Sequential mutation of a nanobody against a phosphomevalonate dehydratase large subunit-like domain-containing protein from Clostridium symbiosum

The target was the phosphomevalonate dehydratase large subunit-like domain-containing protein from Clostridium symbiosum, of which the sequence shown may be a single domain.
Target sequence: MITDKDLQDTRERLCNEPGTIDFAMFGCPHITIRQVGIIAKVCEGRKFKVDTWLLTSSLTRELADRMGYLSIIQRAGGHIIADTCIDVPPCWKPYYGSVGVTDSPKCAYYNEIRGIKFLIRPLEEAVEAAISGKVVK
Starting nanobody, with residues numbered sequentially along the chain: QVQLVESGGGLVQAGGSLRLSCAASGFDFDNAIWAWYRQAPGKEREWVAAIMSIRSKIKYADSVKGRFTISRDNAKNTVYLQMNSLKPEDTAVYYCYVLSDGEYWGQGTQVTVSA

Predicted starting complex, target first:
Amino acid sequence: MITDKDLQDTRERLCNEPGTIDFAMFGCPHITIRQVGIIAKVCEGRKFKVDTWLLTSSLTRELADRMGYLSIIQRAGGHIIADTCIDVPPCWKPYYGSVGVTDSPKCAYYNEIRGIKFLIRPLEEAVEAAISGKVVK
Amino acid sequence: QVQLVESGGGLVQAGGSLRLSCAASGFDFDNAIWAWYRQAPGKEREWVAAIMSIRSKIKYADSVKGRFTISRDNAKNTVYLQMNSLKPEDTAVYYCYVLSDGEYWGQGTQVTVSA
């Protein structure tokens, strides 16, 4: 059972730690069209240095495509994948034991027991980390 | 339409080698994650090896590290699994897996390692 104290403890521990990362995950819970738009704005014309995953509903992914965000993110080397979560074991198992970046304390908390260490930053900073390959202070 | 076709499975004696191939048809998935999974009779499907999307970082399950090598040929849209020093416990159906805009699985190829 995850508690509010567990989430706060996780946030405090991981929000200030810098480091190199292996991937970025934006989801869990699924992100909104506004969050997709922010990610597209930061990455437009740039390239991600690490695997970068946006997890959305099918409807949000379709809307992102129609608004031009999907192509922007794809040109940067990122992915929008619908109707999955990081805790669905077959698709994310290769990231077990890795270091990631996310903006979600829930994502970070749930995945520690799978050996994934998620450094936590606000959305725009996490996207910058995905582009540079590291989280800075 | 994405299709994944594995080949190269078969029967081999312990200590031998096999090379599995997985050819993808459809879109070019340079940024995709490529992985191999395997399933032994009566057991759950388990991850074996992966090539990550960007940077092409390679990861292996502990049980195969040092014996198996995953690689890919982007021009052929194909991933390989070189399996050396095979053991009877490597006997399984081996599945190619791609993660990109969705999940894609091959039909599997049987590898049998006799004592």
All structures and effects described here were computed with a structure prediction model, not measured, and may not reflect real binding.

In round 1, if L99H was introduced into the binder, binding to the target was predicted to weaken greatly. Leu99 lies in CDR3, and in the starting design it packed against the target's Trp53, Ile81, Cys91 and Trp92. With His99 the model settled on no dependable arrangement, so no replacement contacts can be described. A plausible reason is that a polar side chain is poorly suited to such a largely nonpolar, aromatic pocket. The starting design remained the baseline.

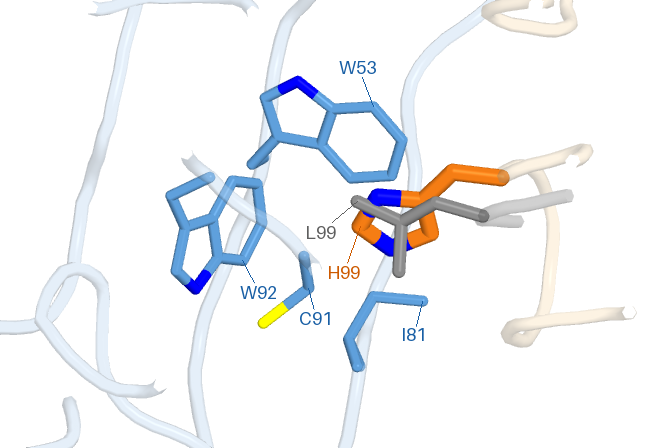
Close-up of L99H with the target's Trp53, Ile81, Cys91 and Trp92; the old side chain is gray, the new one orange and the target's residues blue. Here and below, any dashes link polar atoms that lie close in one sampled model; the discussion ignores those that don't recur across predictions.

In round 2, following I33L, the target was predicted to be bound better than by the baseline. Residue 33 is in CDR1. Ile33 had packed on the target's Trp53 and Tyr95, whereas Leu33 packed on Pro94 and Tyr95. Elsewhere, the binder's Ile54 gained a packing contact with the target's Asp51. Leucine and isoleucine match in size and polarity, so the gain probably reflects how the differently shaped side chain fitted, although the contacts do not settle this. I33L was carried forward into the new baseline.

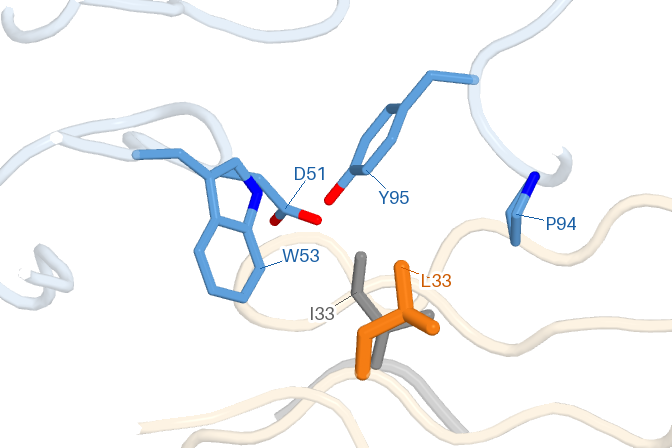
Close-up of I33L with the target's Asp51, Trp53, Pro94 and Tyr95.

In round 3, the L99F + E103T variant showed reduced predicted binding to the target. Both residues are in CDR3. Phe99 kept the contacts that Leu99 had made with the target's Trp53, Ile81 and Trp92, and added Cys91. Glu103 had only grazed the target's Cys91, and Thr103 made no lasting contact at all. The contacts therefore do not explain the loss, and because the mutations were made together, neither can be blamed on its own. The baseline was unchanged.

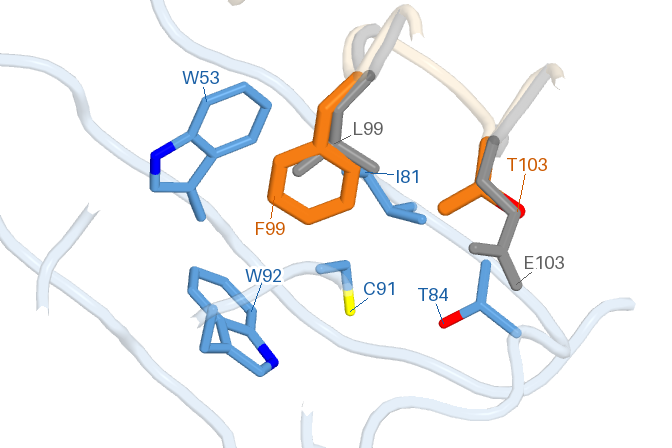
Close-up of L99F + E103T with the target's Trp53, Ile81, Thr84, Cys91 and Trp92.

In round 4, if S100W was introduced into the binder, binding to the target was predicted to stay about the same. Ser100, also in CDR3, had made only glancing contact with the target's Trp53, His79 and Ile81. Trp100 packed on His79 instead. The much larger aromatic side chain thus found one firmer partner in place of three faint ones, which may be why there was little net effect. The mutation was not carried forward.

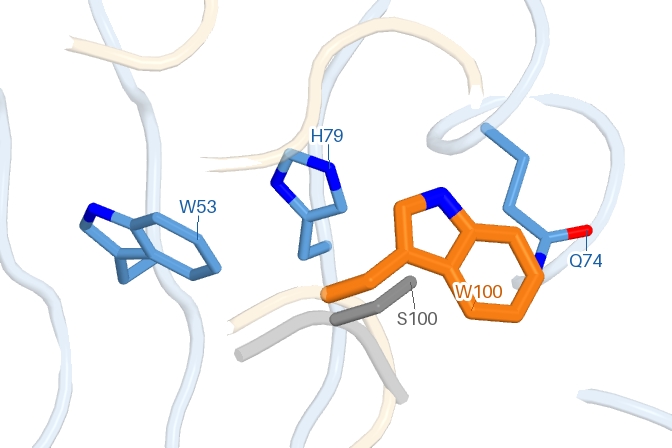
Close-up of S100W with the target's Trp53, Gln74 and His79.

In round 5, following R55H, the target was predicted to be bound about as well as by the baseline. Arg55 is in CDR2, where its side chain hydrogen-bonded to the backbone of the target's Lys49 and packed on Val50. His55 kept the hydrogen bond and packed on Lys49 itself. Both side chains are polar and able to form that bond, and its survival probably accounts for the similar result. Arg55 was retained in the baseline.

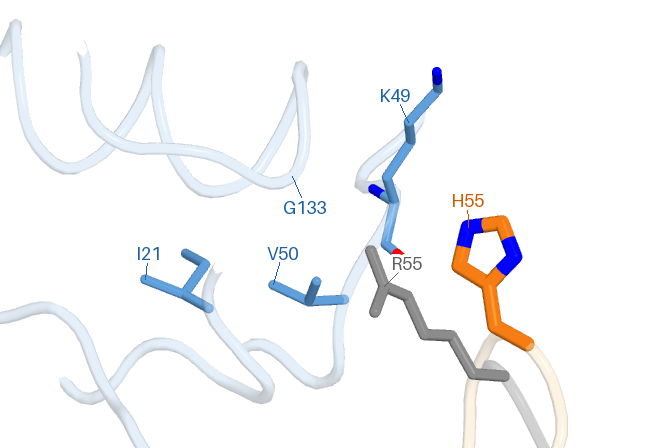
Close-up of R55H with the target's Ile21, Lys49, Val50 and Gly133.

In round 6, the A50K variant showed greatly reduced predicted binding to the target. Ala50 is a CDR2 residue that packed its small side chain on the target's Pro94. Once it was replaced by lysine, the model no longer gave a trustworthy pose, and the fate of that contact is unknown. The likely difficulty is that a long, positively charged side chain was placed where a small nonpolar one had rested against proline. The baseline kept Ala50.

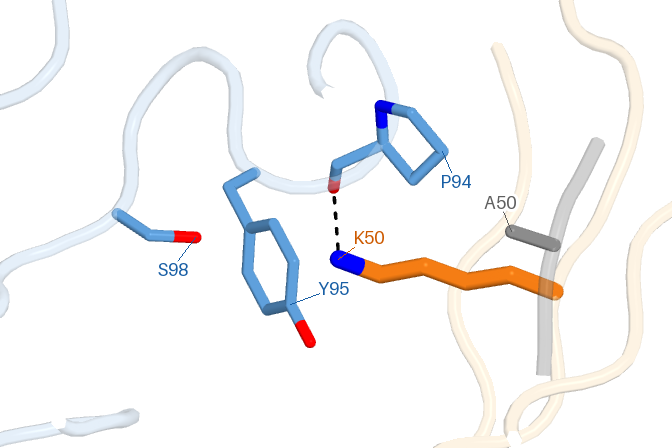
Close-up of A50K with the target's Pro94, Tyr95 and Ser98.

In round 7, if I54T + E103H was introduced into the binder, binding to the target was predicted to improve. In CDR2, Ile54 had packed on the target's Phe48, Lys49, Val50, Asp51 and Gly77, with a backbone hydrogen bond to Asp51. Thr54 packed only on Val50 and Asp51, but kept the backbone bond and added one from its side chain to Asp51. In CDR3, Glu103 had just grazed Cys91, whereas His103 hydrogen-bonded to Thr84 and packed on Thr84, Cys91 and Trp92. The binder's Tyr37 also gained a hydrogen bond to the backbone of Cys91. In exchange, Arg55 lost its bond to the Lys49 backbone, Lys59 its bond to Ser98, and Leu99 its packing on Ile81. New polar contacts at both sites may have outweighed these losses, but the two contributions were not separated. Both mutations entered the baseline.

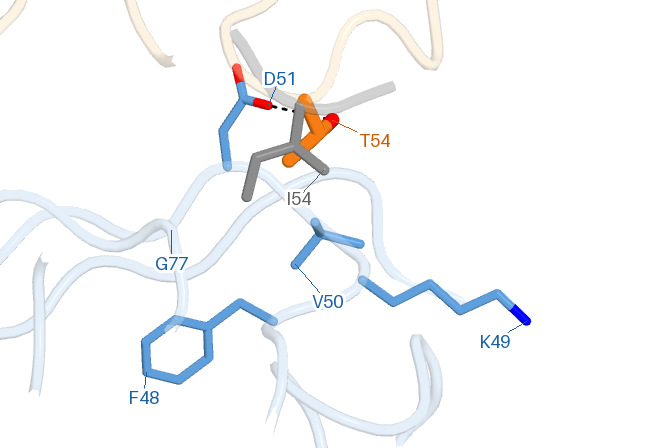
Close-up of I54T with the target's Phe48, Lys49, Val50, Asp51 and Gly77.

In round 8, following D28T, the target was predicted to be bound about as well as by the baseline. Residue 28 is in CDR1, and neither Asp28 nor Thr28 made a lasting contact with the target. Removing the negative charge therefore had no direct partner to affect, which fits the flat result. Asp28 stayed in the baseline.

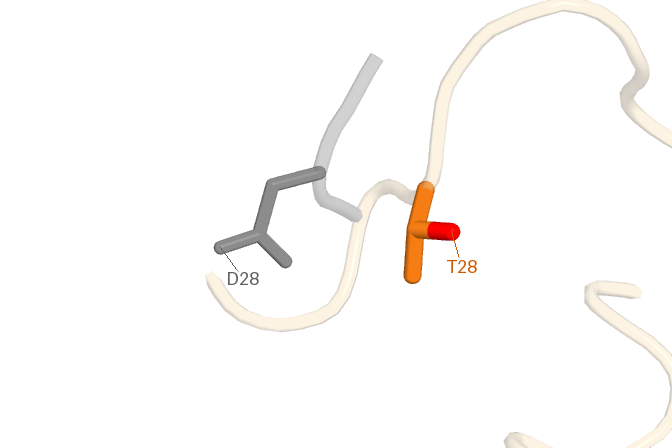
Close-up of D28T, with no target residue close enough to be drawn.

In round 9, the M52I variant showed reduced predicted binding to the target. Met52, in CDR2, packed on the target's Pro94 and Tyr95, and Ile52 packed on the same two residues. The differences lay next door: the side chains of the binder's Ser53 and Thr54 lost their hydrogen bonds to the target's Asp51, and Thr54 no longer packed on Val50. The penalty may thus have come from disturbed neighbors rather than from residue 52's own contacts. Met52 was kept.

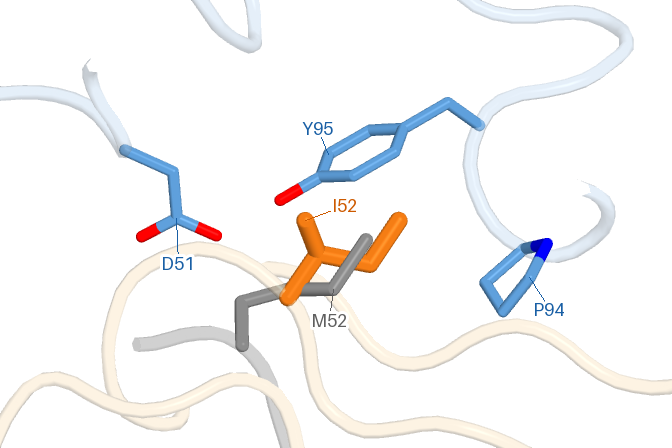
Close-up of M52I with the target's Asp51, Pro94 and Tyr95.

In round 10, if L99I was introduced into the binder, binding to the target was predicted to weaken. Leu99 in the current baseline packed on the target's Trp53 and Trp92. Ile99 held both and added Ile81, which the binder's His103 also came to touch. The contacts, if anything, increased, so they do not explain the loss. As the two side chains are equal in size and polarity, a difference in shape is the most that can be suggested. The baseline kept Leu99.

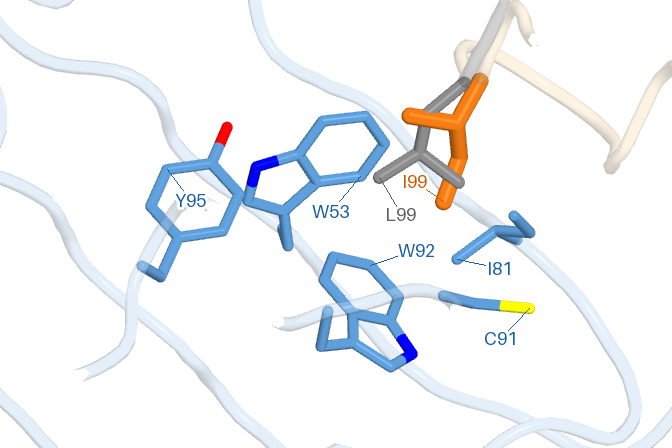
Close-up of L99I with the target's Trp53, Ile81, Cys91, Trp92 and Tyr95.

In round 11, following T54Y, the target was predicted to be bound worse than by the baseline. Thr54 had packed on the target's Val50 and Asp51 and hydrogen-bonded to Asp51 through both backbone and side chain. Tyr54 kept the backbone bond but lost the side-chain one, and packed on Lys49 and Val50. Nearby, the side chain of the binder's Ser53 exchanged its hydrogen bond to Asp51 for packing. The bulky aromatic side chain probably cost more in polar contacts to the acidic Asp51 than it returned. Thr54 remained.

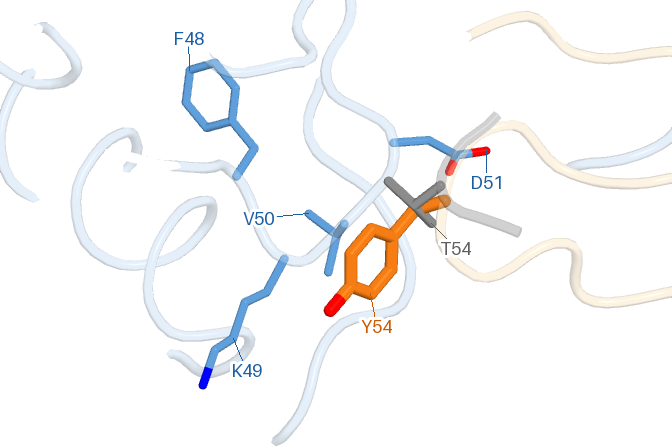
Close-up of T54Y with the target's Phe48, Lys49, Val50 and Asp51.

In round 12, the M52L variant showed essentially unchanged predicted binding to the target. Met52 had packed on the target's Pro94 and Tyr95, while Leu52 packed on Tyr95 alone. Both side chains are nonpolar and of similar size, so keeping a greasy surface against Tyr95 may have been enough to offset the lost contact. The baseline was left as it was, with Met52.

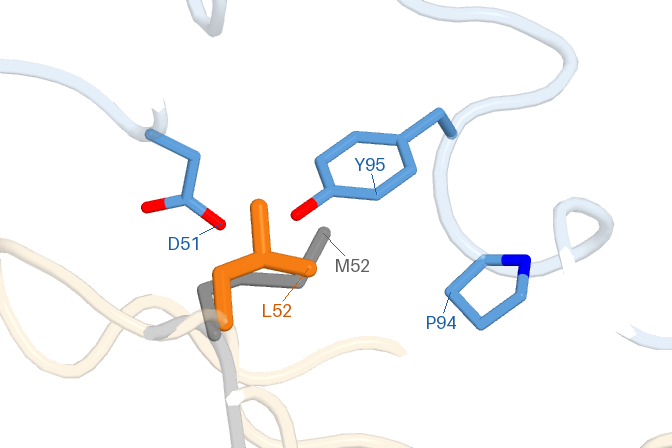
Close-up of M52L with the target's Asp51, Pro94 and Tyr95.

In round 13, if L99D was introduced into the binder, binding to the target was predicted to weaken greatly. Leu99 had packed on the target's Trp53 and Trp92. With Asp99 the model produced no pose firm enough to interpret. The probable cause is a negative charge placed against two large aromatic residues that had been covered by a nonpolar side chain. Leu99 was retained.

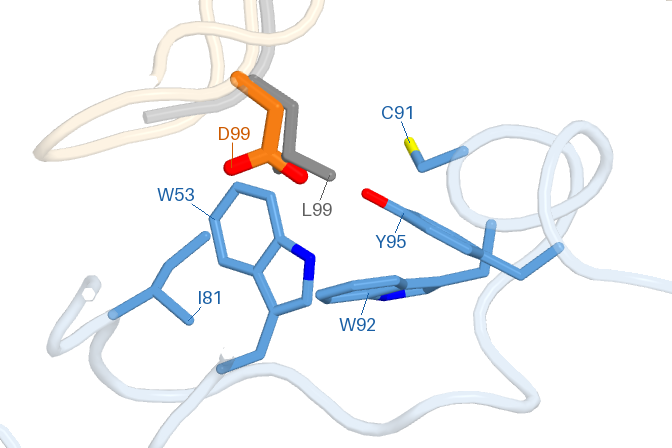
Close-up of L99D, with the variant laid onto the earlier design's pose, and the target's Trp53, Ile81, Cys91, Trp92 and Tyr95.

In round 14, following S53N + L99F, the target was predicted to be bound far worse than by the baseline. In CDR2, Ser53 had hydrogen-bonded to the target's Asp51 through its backbone and to Asp51 and His79 through its side chain; Asn53 merely skimmed Asp51. In CDR3, Phe99 packed on Trp53, Ile81 and Cys91, but not on Trp92. The binder's Asn31 gained a bond to His79, and Thr54 one to the Asp51 backbone. Against that, Tyr37 lost its bond to the Cys91 backbone, Lys59 its bond to the Pro94 backbone, and Tyr97 its packing on Cys91. The lost polar contacts probably contributed, though the pair does not show which mutation did the damage. Neither was carried forward.

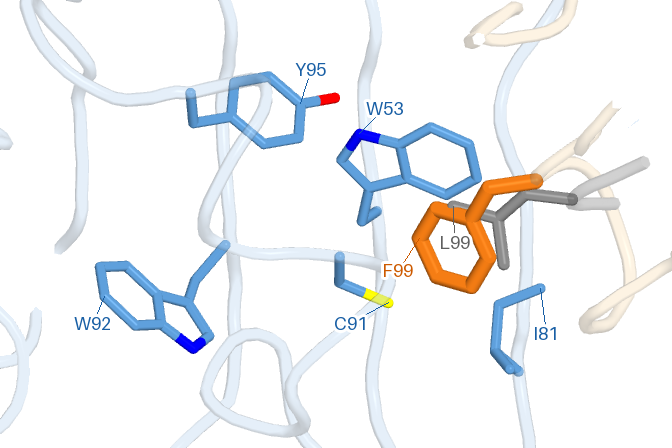
Close-up of L99F with the target's Trp53, Ile81, Cys91, Trp92 and Tyr95.

In round 15, the S53P variant showed improved predicted binding to the target. Pro53 gave up all of Ser53's hydrogen bonds to the target's Asp51 and His79 and simply packed on Asp51. Around it, however, the binder's Thr54 gained a side-chain bond to the Asp51 backbone, Arg55 regained its bond to the Lys49 backbone, and Leu99 again packed on Ile81. Lys59 lost its bond to the Tyr96 backbone. The neighbors' gains may have more than repaid the bonds lost at residue 53 itself. S53P was carried forward.

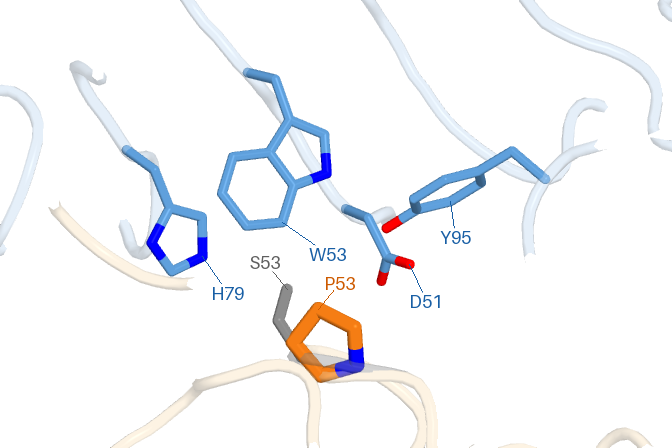
Close-up of S53P with the target's Asp51, Trp53, His79 and Tyr95.

The best design overall was therefore this last variant, which carries I33L, S53P, I54T and E103H and was predicted to bind far better than the starting nanobody.
Final nanobody: QVQLVESGGGLVQAGGSLRLSCAASGFDFDNALWAWYRQAPGKEREWVAAIMPTRSKIKYADSVKGRFTISRDNAKNTVYLQMNSLKPEDTAVYYCYVLSDGHYWGQGTQVTVSA

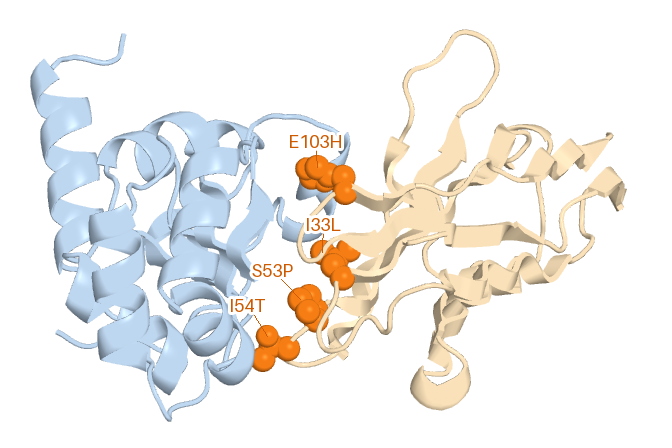
The whole final complex, with the target in pale blue, the binder in pale orange and the side chains that differ from the start as orange spheres.

For this target, the predictions favor a nonpolar center with polar contacts around it. Position 99 should stay leucine, against the target's Trp53, Ile81 and Trp92: histidine and aspartate were ruinous, isoleucine was worse, and phenylalanine appeared only in losing pairs. Position 33 favors leucine over isoleucine, and position 52 accepts methionine or leucine but not isoleucine, both facing the Pro94 and Tyr95 region. Position 50 suits a small alanine beside Pro94, and a long charged lysine should be avoided. Near Asp51, threonine at position 54 was preferred to tyrosine, while its advantage over isoleucine was seen only together with E103H. Proline at position 53 outperformed serine; asparagine there was tested only in a losing pair. Histidine at position 103 is promising for its contacts with Thr84 and Cys91, but was never tested alone. Position 55 needs a side chain that can hydrogen-bond to the Lys49 backbone, and arginine and histidine both served. Positions 28 and 100 offered little to gain from the changes tried. Tyr37, Trp47, Lys59 and Tyr97 of the binder also touch the segment from Pro90 to Ser98; they were never varied, so keeping them is a cautious choice rather than a tested one.